Client: My target is the molybdopterin synthase sulfur carrier subunit from a Chloroflexota bacterium.

Target sequence: MACVYIPSLMQKLSNGISQIEVDGQNVREVIDNLDLKFPGIKDKLVENKGPIPKLKSSISVAVDGQITNVGLIQKISPNCEIHFLPAIAGGS

Starting binder: DNNFNANITIRDALILKRDTLEVIRIAKKYLPVADKKELKKFNRLVKAEKRASKKITEKKAAIVFMQLAIIYQQLSDLVDKLYEKYEAKKAAQ

Co-folded model of the target and the binder:
Amino acid sequence: MACVYIPSLMQKLSNGISQIEVDGQNVREVIDNLDLKFPGIKDKLVENKGPIPKLKSSISVAVDGQITNVGLIQKISPNCEIHFLPAIAGGS
Amino acid sequence: DNNFNANITIRDALILKRDTLEVIRIAKKYLPVADKKELKKFNRLVKAEKRASKKITEKKAAIVFMQLAIIYQQLSDLVDKLYEKYEAKKAAQ
């Protein structure tokens, strides 16, 4: 299970829960399972207009404190920490 | 970029292979709207996936995962472009 830290902007969808353990082997699966627990949270994280899901350009994902450049396909290890963060233009 | 982890296993590479093959499967639906350049890019990426996937071993899993990640992202971008063309043609009918 991964420990997911829900950003404050999304915590009304989680009834104030800021931290939850979620199953998944990559970021996509974790987001899907998070949405099962808190319906609507995936729509805040994933742009799903086409046939291939992608993270919104406004969202970055940190896994164990490191921003991923591979987004939804980023692998998830047991007990890792996942943060969903606003993406900052011009930074890497 | 080294940010996506040095501890990549064979299982991690196989999961990404599965996801990349699913993108290839989806792309085939939209190939009828592809121009010649887009079709050539698709065929190149399919061949690249096959070459990378043949190298999945314990020692090469991290390198193969990185190669598959690039292929996945390029295929995903191509599918989105083809999808937009497909939807535009459907709306004009």

Consultant: Every structure and binding effect here is a computed prediction, not a measurement.

Client: Would Asp1→Ser with Arg11→Lys be a step backward for this binder? Asp1 has no steady contact, and Arg11 only grazes target Gln25.

Consultant: No, a predicted step forward. Ser1 stays free, while Lys11 packs against target Gln25. The slimmer lysine may fit better, though either change could be responsible. This mutant becomes the parent.

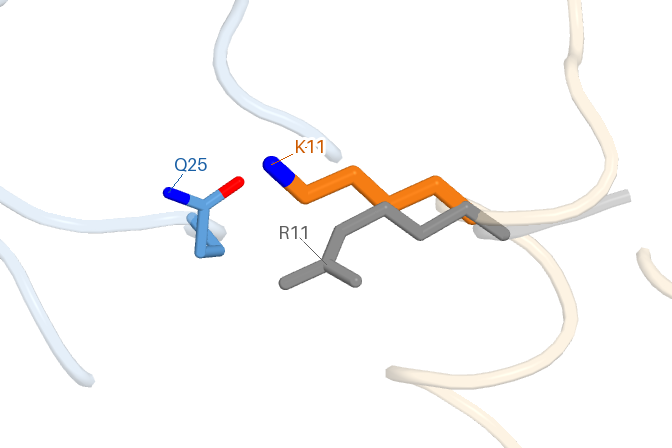
Arg11→Lys beside target Gln25, with the old side chain gray, the new one orange and target residues blue. Only one of the repeated predictions is pictured each time, with dashes for its possible hydrogen bonds; the description keeps to bonds found in a majority of the models.

Client: How would Asp12→Glu with Tyr72→Asn change engagement? Asp12 packs and forms a salt bridge with target Lys75, and Tyr72 rests on target Ile73.

Consultant: It greatly weakens predicted engagement, leaving no reliable pose. Glutamate keeps the charge but may overreach, and small, polar asparagine probably cannot cover an isoleucine as a ring does.

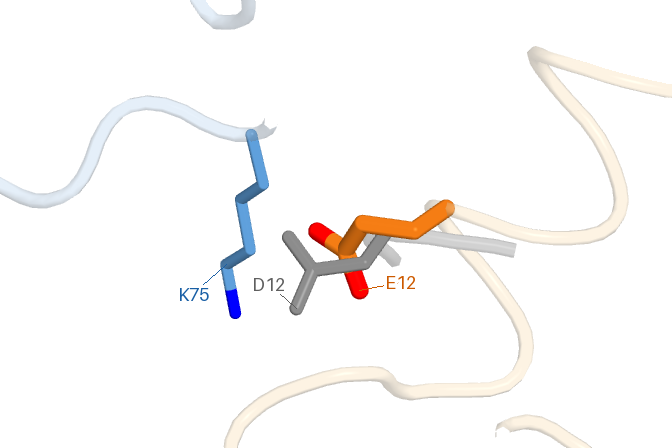
Asp12→Glu beside target Lys75.

Client: Would you expect Asp12→Asn, Asp19→Glu and Val23→Ile to help? On the target, Asp12 pairs with Lys75, Asp19 bonds to Asn26 and Arg28, and Val23 touches Ile52.

Consultant: No, they should hinder engagement. Neutral Asn12 still touches target Lys75 but loses the salt bridge. Glu19 keeps its bonds yet approaches the like-charged target Glu29, and Ile23 keeps the same partner. Poorer charge matching probably outweighs a new contact from binder Phe65 to target Lys75.

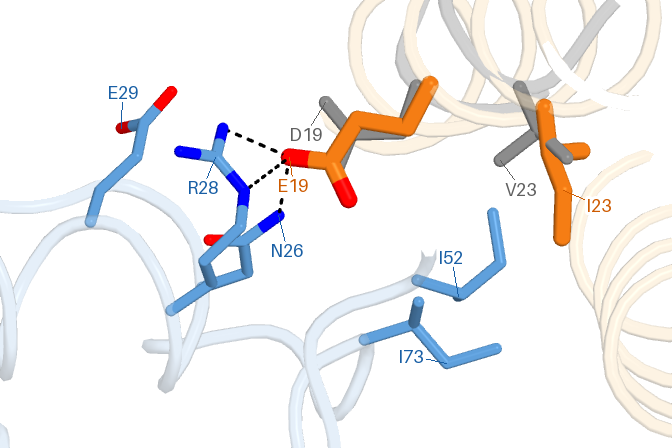
Asp19→Glu and Val23→Ile with target Asn26, Arg28, Glu29 and Ile52.

Client: Is Ile8→Met, Val23→Gly and Tyr30→Glu worth synthesizing for tighter binding? Ile8 brushes target Lys75, while Val23 and Tyr30 cover target Ile52 and Pro51, respectively.

Consultant: No, predicted binding is far worse, with no dependable pose. Glycine removes a hydrophobic side chain and may loosen the first helix, while glutamate likely makes a poor partner for proline.

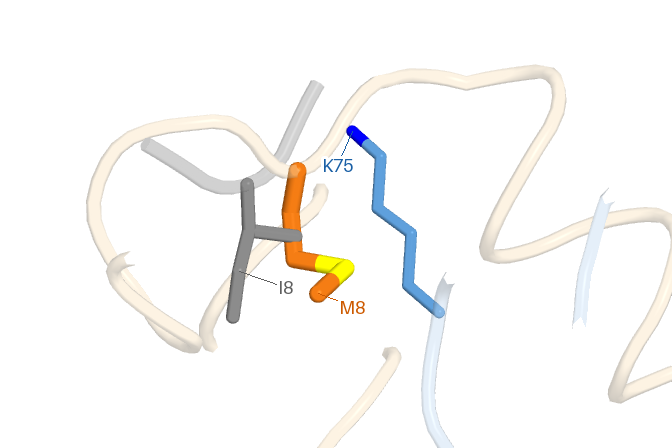
Ile8→Met beside target Lys75.

Client: Would Phe4→Tyr, Gln73→Leu and Ser76→Arg be a step backward? Phe4 skims target Val63, Gln73 has no steady contact in the parent, and Ser76 hardly reaches target Ile52.

Consultant: No, the prediction improves. Tyr4 has no steady partner, but Leu73 packs on target Val70, and Arg76 lies against target Ile52 and Lys54. Leucine and arginine's long carbon stem plausibly bury more nonpolar surface. This is the new parent.

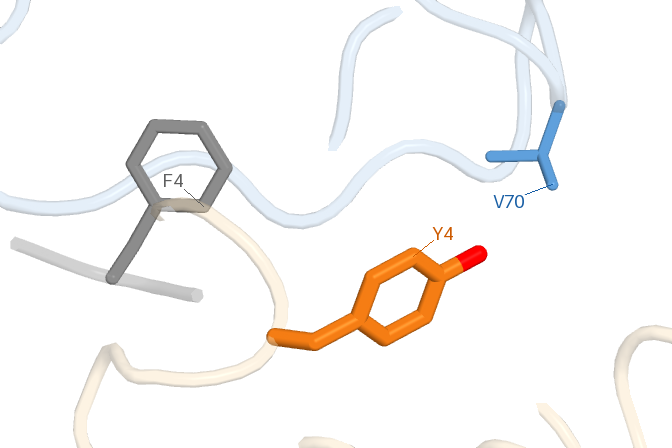
Phe4→Tyr near target Val70, with the old binder laid onto the new pose.

Client: How would Tyr30→His with Ala69→Ile affect engagement? Tyr30 sits on target Pro51, and Ala69 grazes target Ile73.

Consultant: It weakens modelled engagement. Ile69 packs against target Ile73, but His30 lets go of the proline. Binder Leu73 also loses target Val70, and Arg76 loses target Lys54, so the added bulk may displace the third helix.

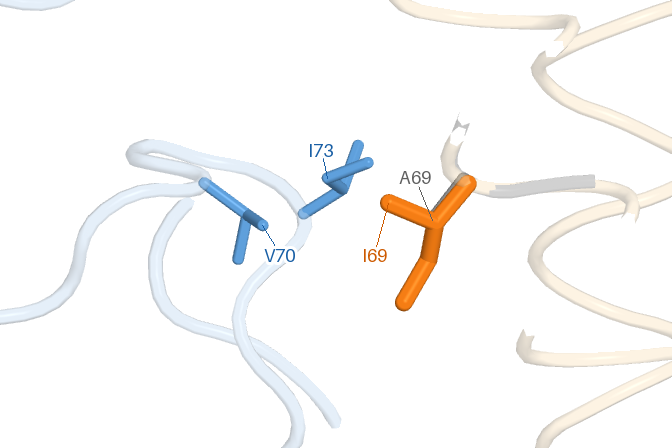
Ala69→Ile with target Val70 and Ile73.

Client: Would you expect Ile15→Lys, Asp19→Tyr and Ala69→Leu to help? On the target, Ile15 touches Gln25, Asp19 pairs with Arg28, and Ala69 skims Ile73.

Consultant: No, they should hinder binding, despite new salt bridges from Lys15 to target Glu29 and binder Glu22 to target Arg28. Tyr19 trades its salt bridge for packing and a hydrogen bond to target Asn26. Leu69 reaches target Ile73, but the same Leu73 and Arg76 contacts vanish, again suggesting crowding at 69.

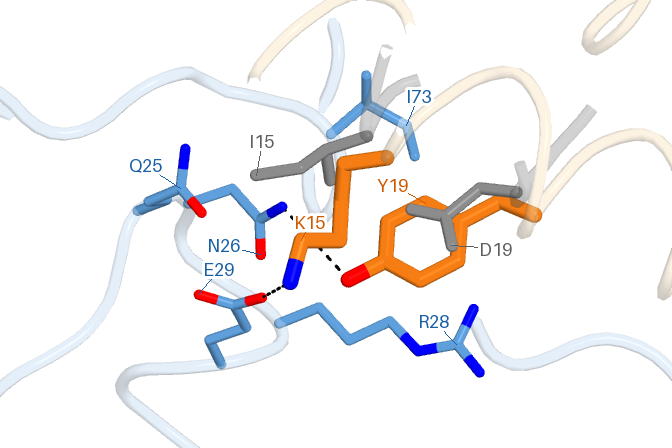
Asp19→Tyr and Ile15→Lys with target Gln25, Asn26, Arg28, Glu29 and Ile73.

Client: Is Thr9→Asp, Ile26→Phe and Asp80→Tyr worth making? Thr9 brushes target Lys75, Ile26 covers target Pro51 and Ile52, and Asp80 forms a salt bridge with target Lys54.

Consultant: No, it probably binds far worse. Tyr80 spreads over the target's Gly50 to Lys54 loop and hydrogen-bonds to its backbone, but the salt bridge is gone. Phe26 loses target Pro51, Asp9 has no partner, and binder Ile15 leaves target Gln25. Extra packing apparently cannot repay those losses.

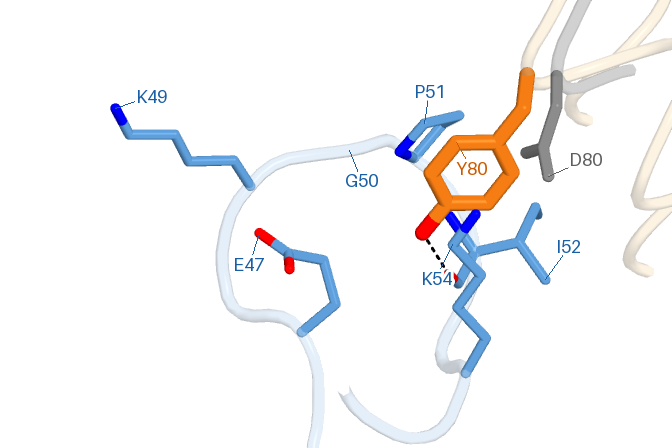
Asp80→Tyr with target Gly50, Pro51, Ile52 and Lys54.

Client: Would Asn3→Asp, Tyr72→Arg and Arg76→Tyr be a step backward? Asn3 is free, Tyr72 contacts target Ile73, and Arg76 contacts target Ile52 and Lys54.

Consultant: Yes, predicted binding worsens sharply, and no convincing pose emerges. Exchanging ring and charge probably suits neither site: arginine brings charge against an isoleucine, and tyrosine lacks the flexibility of the chain it replaces.

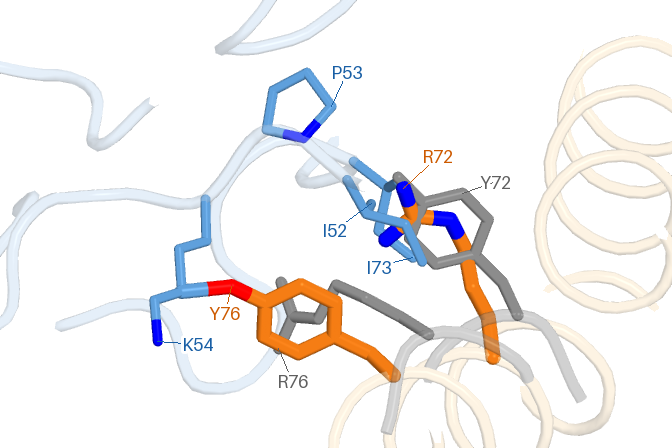
Arg76→Tyr and Tyr72→Arg with target Ile52, Lys54 and Ile73.

Client: How would Ser1→Asp, Leu73→Ser and Arg76→Ser change engagement? In this parent, Ser1's backbone hydrogen-bonds to target Gln66, Leu73 touches target Val70, and Arg76 touches target Ile52 and Lys54.

Consultant: They weaken it greatly in the prediction. Asp1 and Ser76 only graze those partners, and Ser73 has none. Binder Asp77 gains a salt bridge to target Lys54, but that seems a poor substitute for the packing serines are too short to supply.

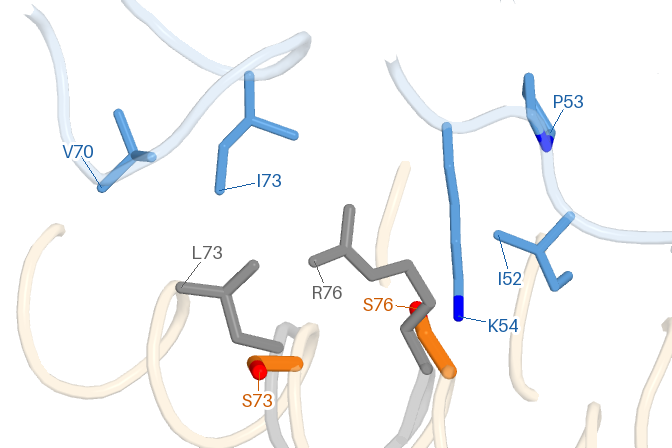
Arg76→Ser and Leu73→Ser with target Ile52, Lys54 and Val70.

Client: Would you expect Leu16→Lys, Asp19→Tyr and Tyr30→Val to help? Their current target partners are Ile73, Arg28 and Pro51, respectively.

Consultant: No, they should hinder engagement severely, and the binder finds no reliable placement. An earlier mutant with Tyr19 kept a pose, so suspicion falls more on lysine's charge beside target Ile73 or valine's short reach toward the proline.

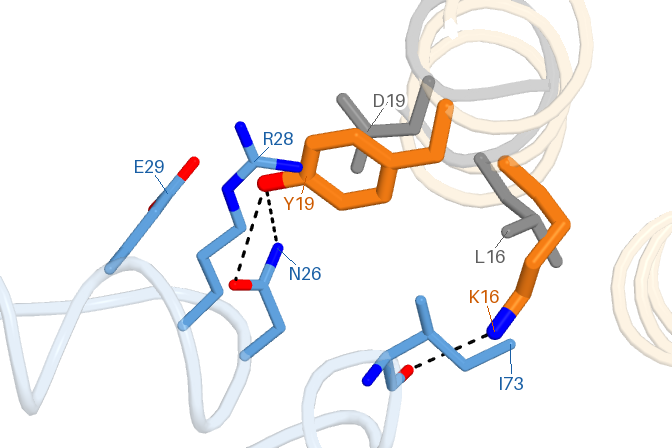
Asp19→Tyr and Leu16→Lys with target Asn26, Arg28 and Ile73.

Client: Is Met66→Ala, Ile70→Pro and Ile71→Thr worth synthesizing? None of these binder residues steadily touches the target.

Consultant: Yes, likely worth it, as predicted binding improves. The new residues make no steady contact either. Elsewhere, binder Ile8 settles on target Lys75, Lys11 regains target Gln25, and Tyr83 hydrogen-bonds to the backbone of target Lys49. Proline often bends a helix, so the effect may come through shape, but local contacts do not explain it. This becomes the parent.

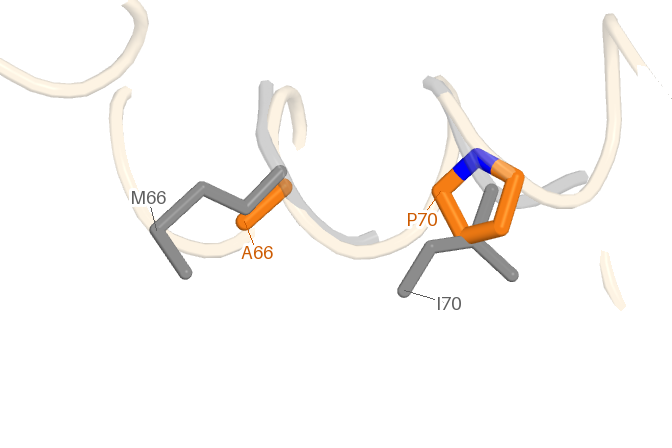
Met66→Ala and Ile70→Pro, with no target residue close enough to draw.

Client: Would Lys11→Thr with Val79→Ile be a step backward? Lys11 leans on target Gln25, and Val79 on target Ile52.

Consultant: Yes, predicted binding worsens. Ile79 adds a contact with target Pro51, but Thr11 hardly reaches target Gln25. Lost reach at 11 is a plausible cause, though the larger residue at 79 could contribute.

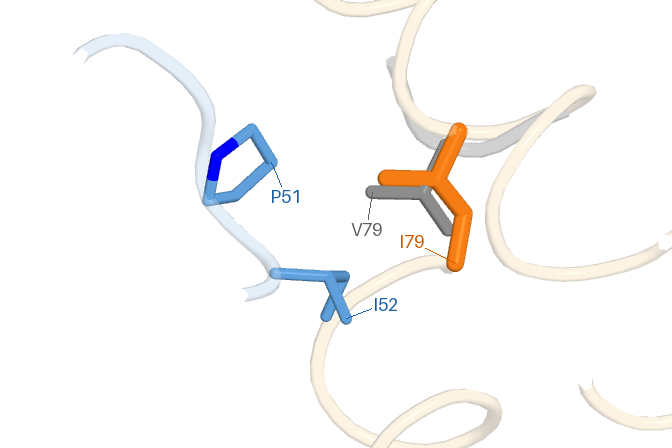
Val79→Ile with target Pro51 and Ile52.

Client: How would Leu16→Ala, Phe65→Tyr and Leu73→Ser change engagement? Leu16 packs on target Ile73, Phe65 skims it, and binder Leu73 meets target Val70.

Consultant: Modelled engagement falls steeply, with no trustworthy pose. Removing both leucines probably strips much of the cover from these two hydrophobic target residues. The added hydroxyl at 65 cannot be judged separately.

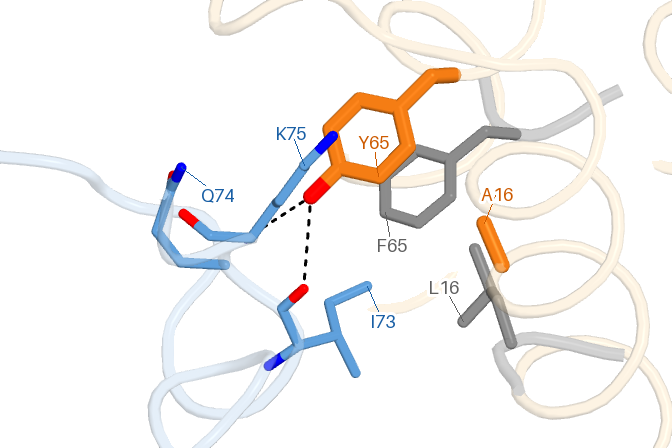
Phe65→Tyr and Leu16→Ala with target Ile73, Gln74 and Lys75.

Client: Would you expect Lys11→Gln, Tyr72→Val and Arg76→Tyr to help? On the target, Lys11 touches Gln25, Tyr72 touches Ile73, and Arg76 spans Ile52 and Lys54.

Consultant: No, they should hinder binding badly, and no clear pose remains. Valine is nonpolar, so position 72 may need size as well, although Tyr76, present in another mutant that lost its pose, could equally be responsible.

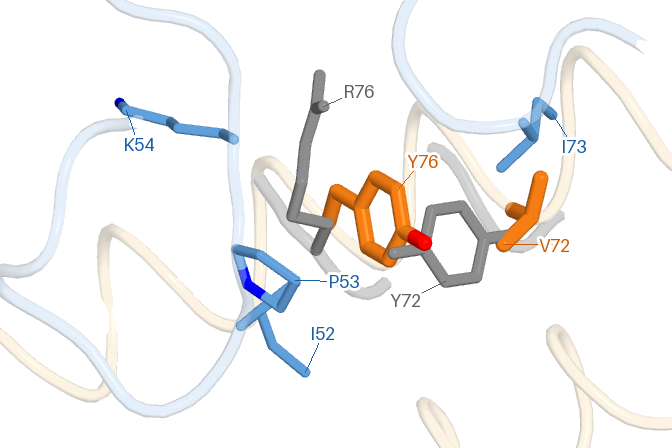
Arg76→Tyr and Tyr72→Val with target Ile52, Lys54 and Ile73.

Client: Is Tyr4→Phe, Arg76→Ala and Tyr83→Ile worth making? Tyr4 now touches target Gln74, and Arg76 target Ile52 and Lys54. Tyr83 covers target Gly50 and Pro51 and bonds to the Lys49 backbone.

Consultant: No, it probably binds much worse. Phe4 shifts to target Val70, Ala76 only brushes target Ile52, and Ile83 keeps just target Pro51. Binder Lys11 and Tyr30 lose their packing too. The smaller side chains likely leave the target's loop poorly held.

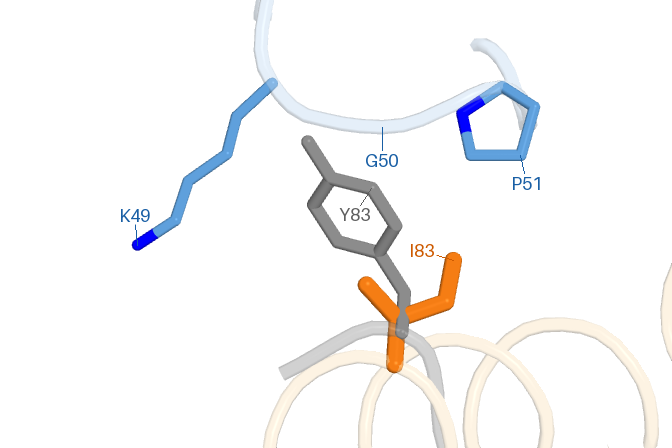
Tyr83→Ile with target Lys49, Gly50 and Pro51.

Client: Would Lys60→Leu, Tyr72→Glu and Tyr83→Gln be a step backward? Lys60 is free, Tyr72 rests on target Ile73, and Tyr83 holds target Lys49 through Pro51.

Consultant: Yes, a large predicted one, without a credible pose. Two interface rings disappear together. Glutamine can hydrogen-bond but lacks a broad face for the proline, and glutamate is probably costly to bury against isoleucine.

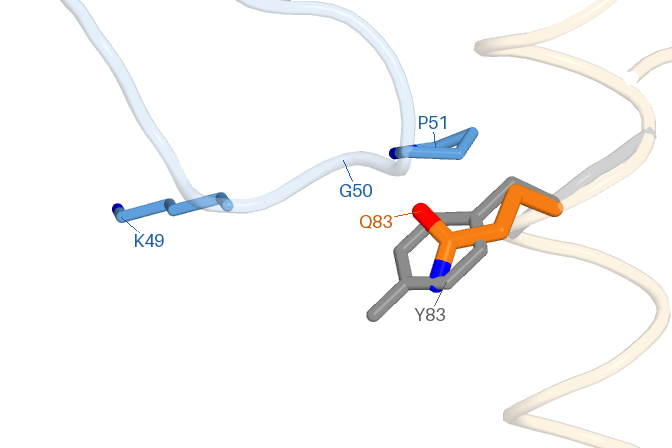
Tyr83→Gln with target Lys49, Gly50 and Pro51.

Client: How would Phe65→Tyr, Leu73→Asn and Tyr83→Trp change engagement? Phe65 grazes target Ile73, binder Leu73 contacts target Val70, and Tyr83 lies along target Lys49 through Pro51.

Consultant: Predicted engagement drops sharply, and the placement is uncertain. Tryptophan is aromatic but bulkier and lacks tyrosine's hydroxyl, while polar asparagine probably suits target Val70 poorly. No single change can be blamed.

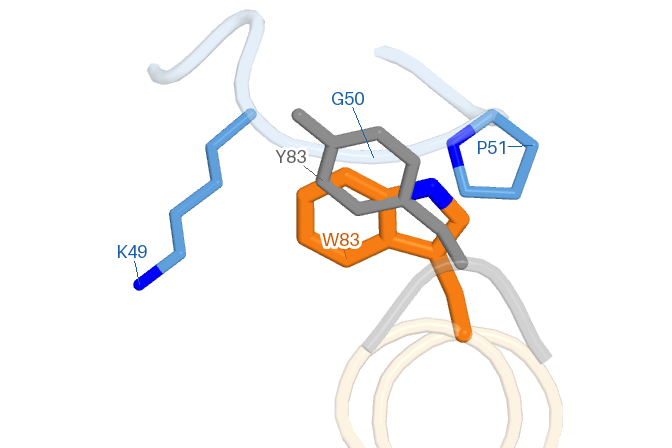
Tyr83→Trp with target Lys49, Gly50 and Pro51.

Client: Would you expect Ala69→Asn with Asp80→Ile to help? Ala69 skims target Ile73, and Asp80 pairs with target Lys54.

Consultant: No, they should greatly hinder engagement, leaving no dependable pose. Isoleucine cannot form the salt bridge, and asparagine may crowd position 69, as the other larger residues seemed to.

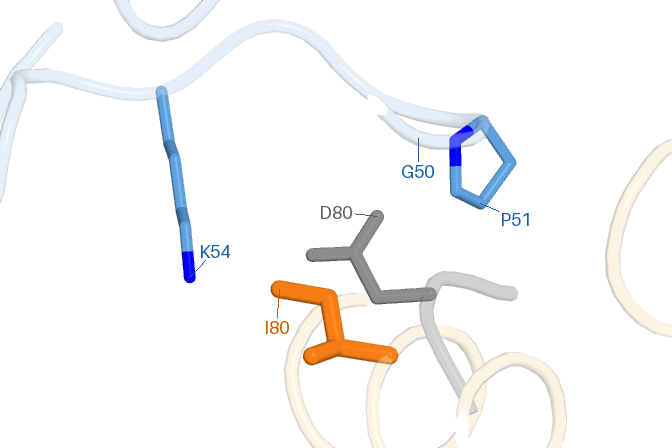
Asp80→Ile with target Gly50, Pro51 and Lys54.

Client: Which design comes out best?

Consultant: The current parent, carrying Asp1→Ser, Phe4→Tyr, Arg11→Lys, Met66→Ala, Ile70→Pro, Ile71→Thr, Gln73→Leu and Ser76→Arg. Its modelled interface is confident, and its predicted binding is far better than the starting binder's.

Final sequence: SNNYNANITIKDALILKRDTLEVIRIAKKYLPVADKKELKKFNRLVKAEKRASKKITEKKAAIVFAQLAPTYLQLRDLVDKLYEKYEAKKAAQ

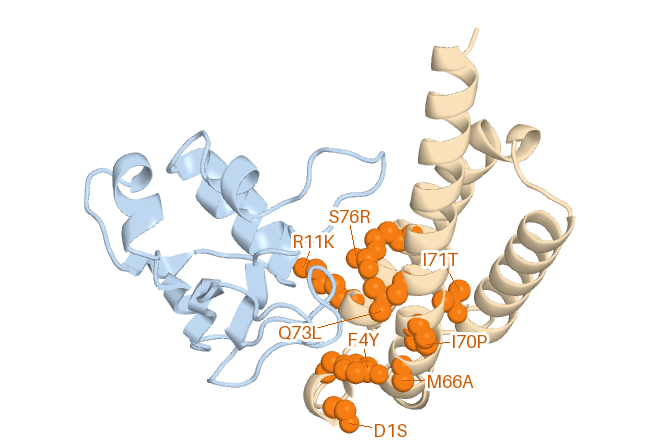
The whole final complex, with the target pale blue, the binder pale orange and side chains that differ from the start as orange spheres.

Client: What does this target want from a binder?

Consultant: The predictions favor covering two largely nonpolar patches. Target Val70 and Ile73 take leucines at binder positions 16 and 73 and a tyrosine at 72. Target Pro51 and Ile52 take aliphatic residues at 23, 26 and 79, tyrosines at 30 and 83, and a long, flexible arginine at 76.

Around these patches, the predictions favor aspartates at binder positions 12, 19 and 80, pairing with target Lys75, Arg28 and Lys54, respectively, and binder Lys11 and Ile15 against target Gln25. The set of Ala66, Pro70 and Thr71 appears to help indirectly.

Because changes always come in groups, each preference is an inference. Still, the predictions argue against enlarging binder Ala69, shrinking the hydrophobic side chains or making them polar, replacing the interface tyrosines, and trading those salt bridges for extra packing.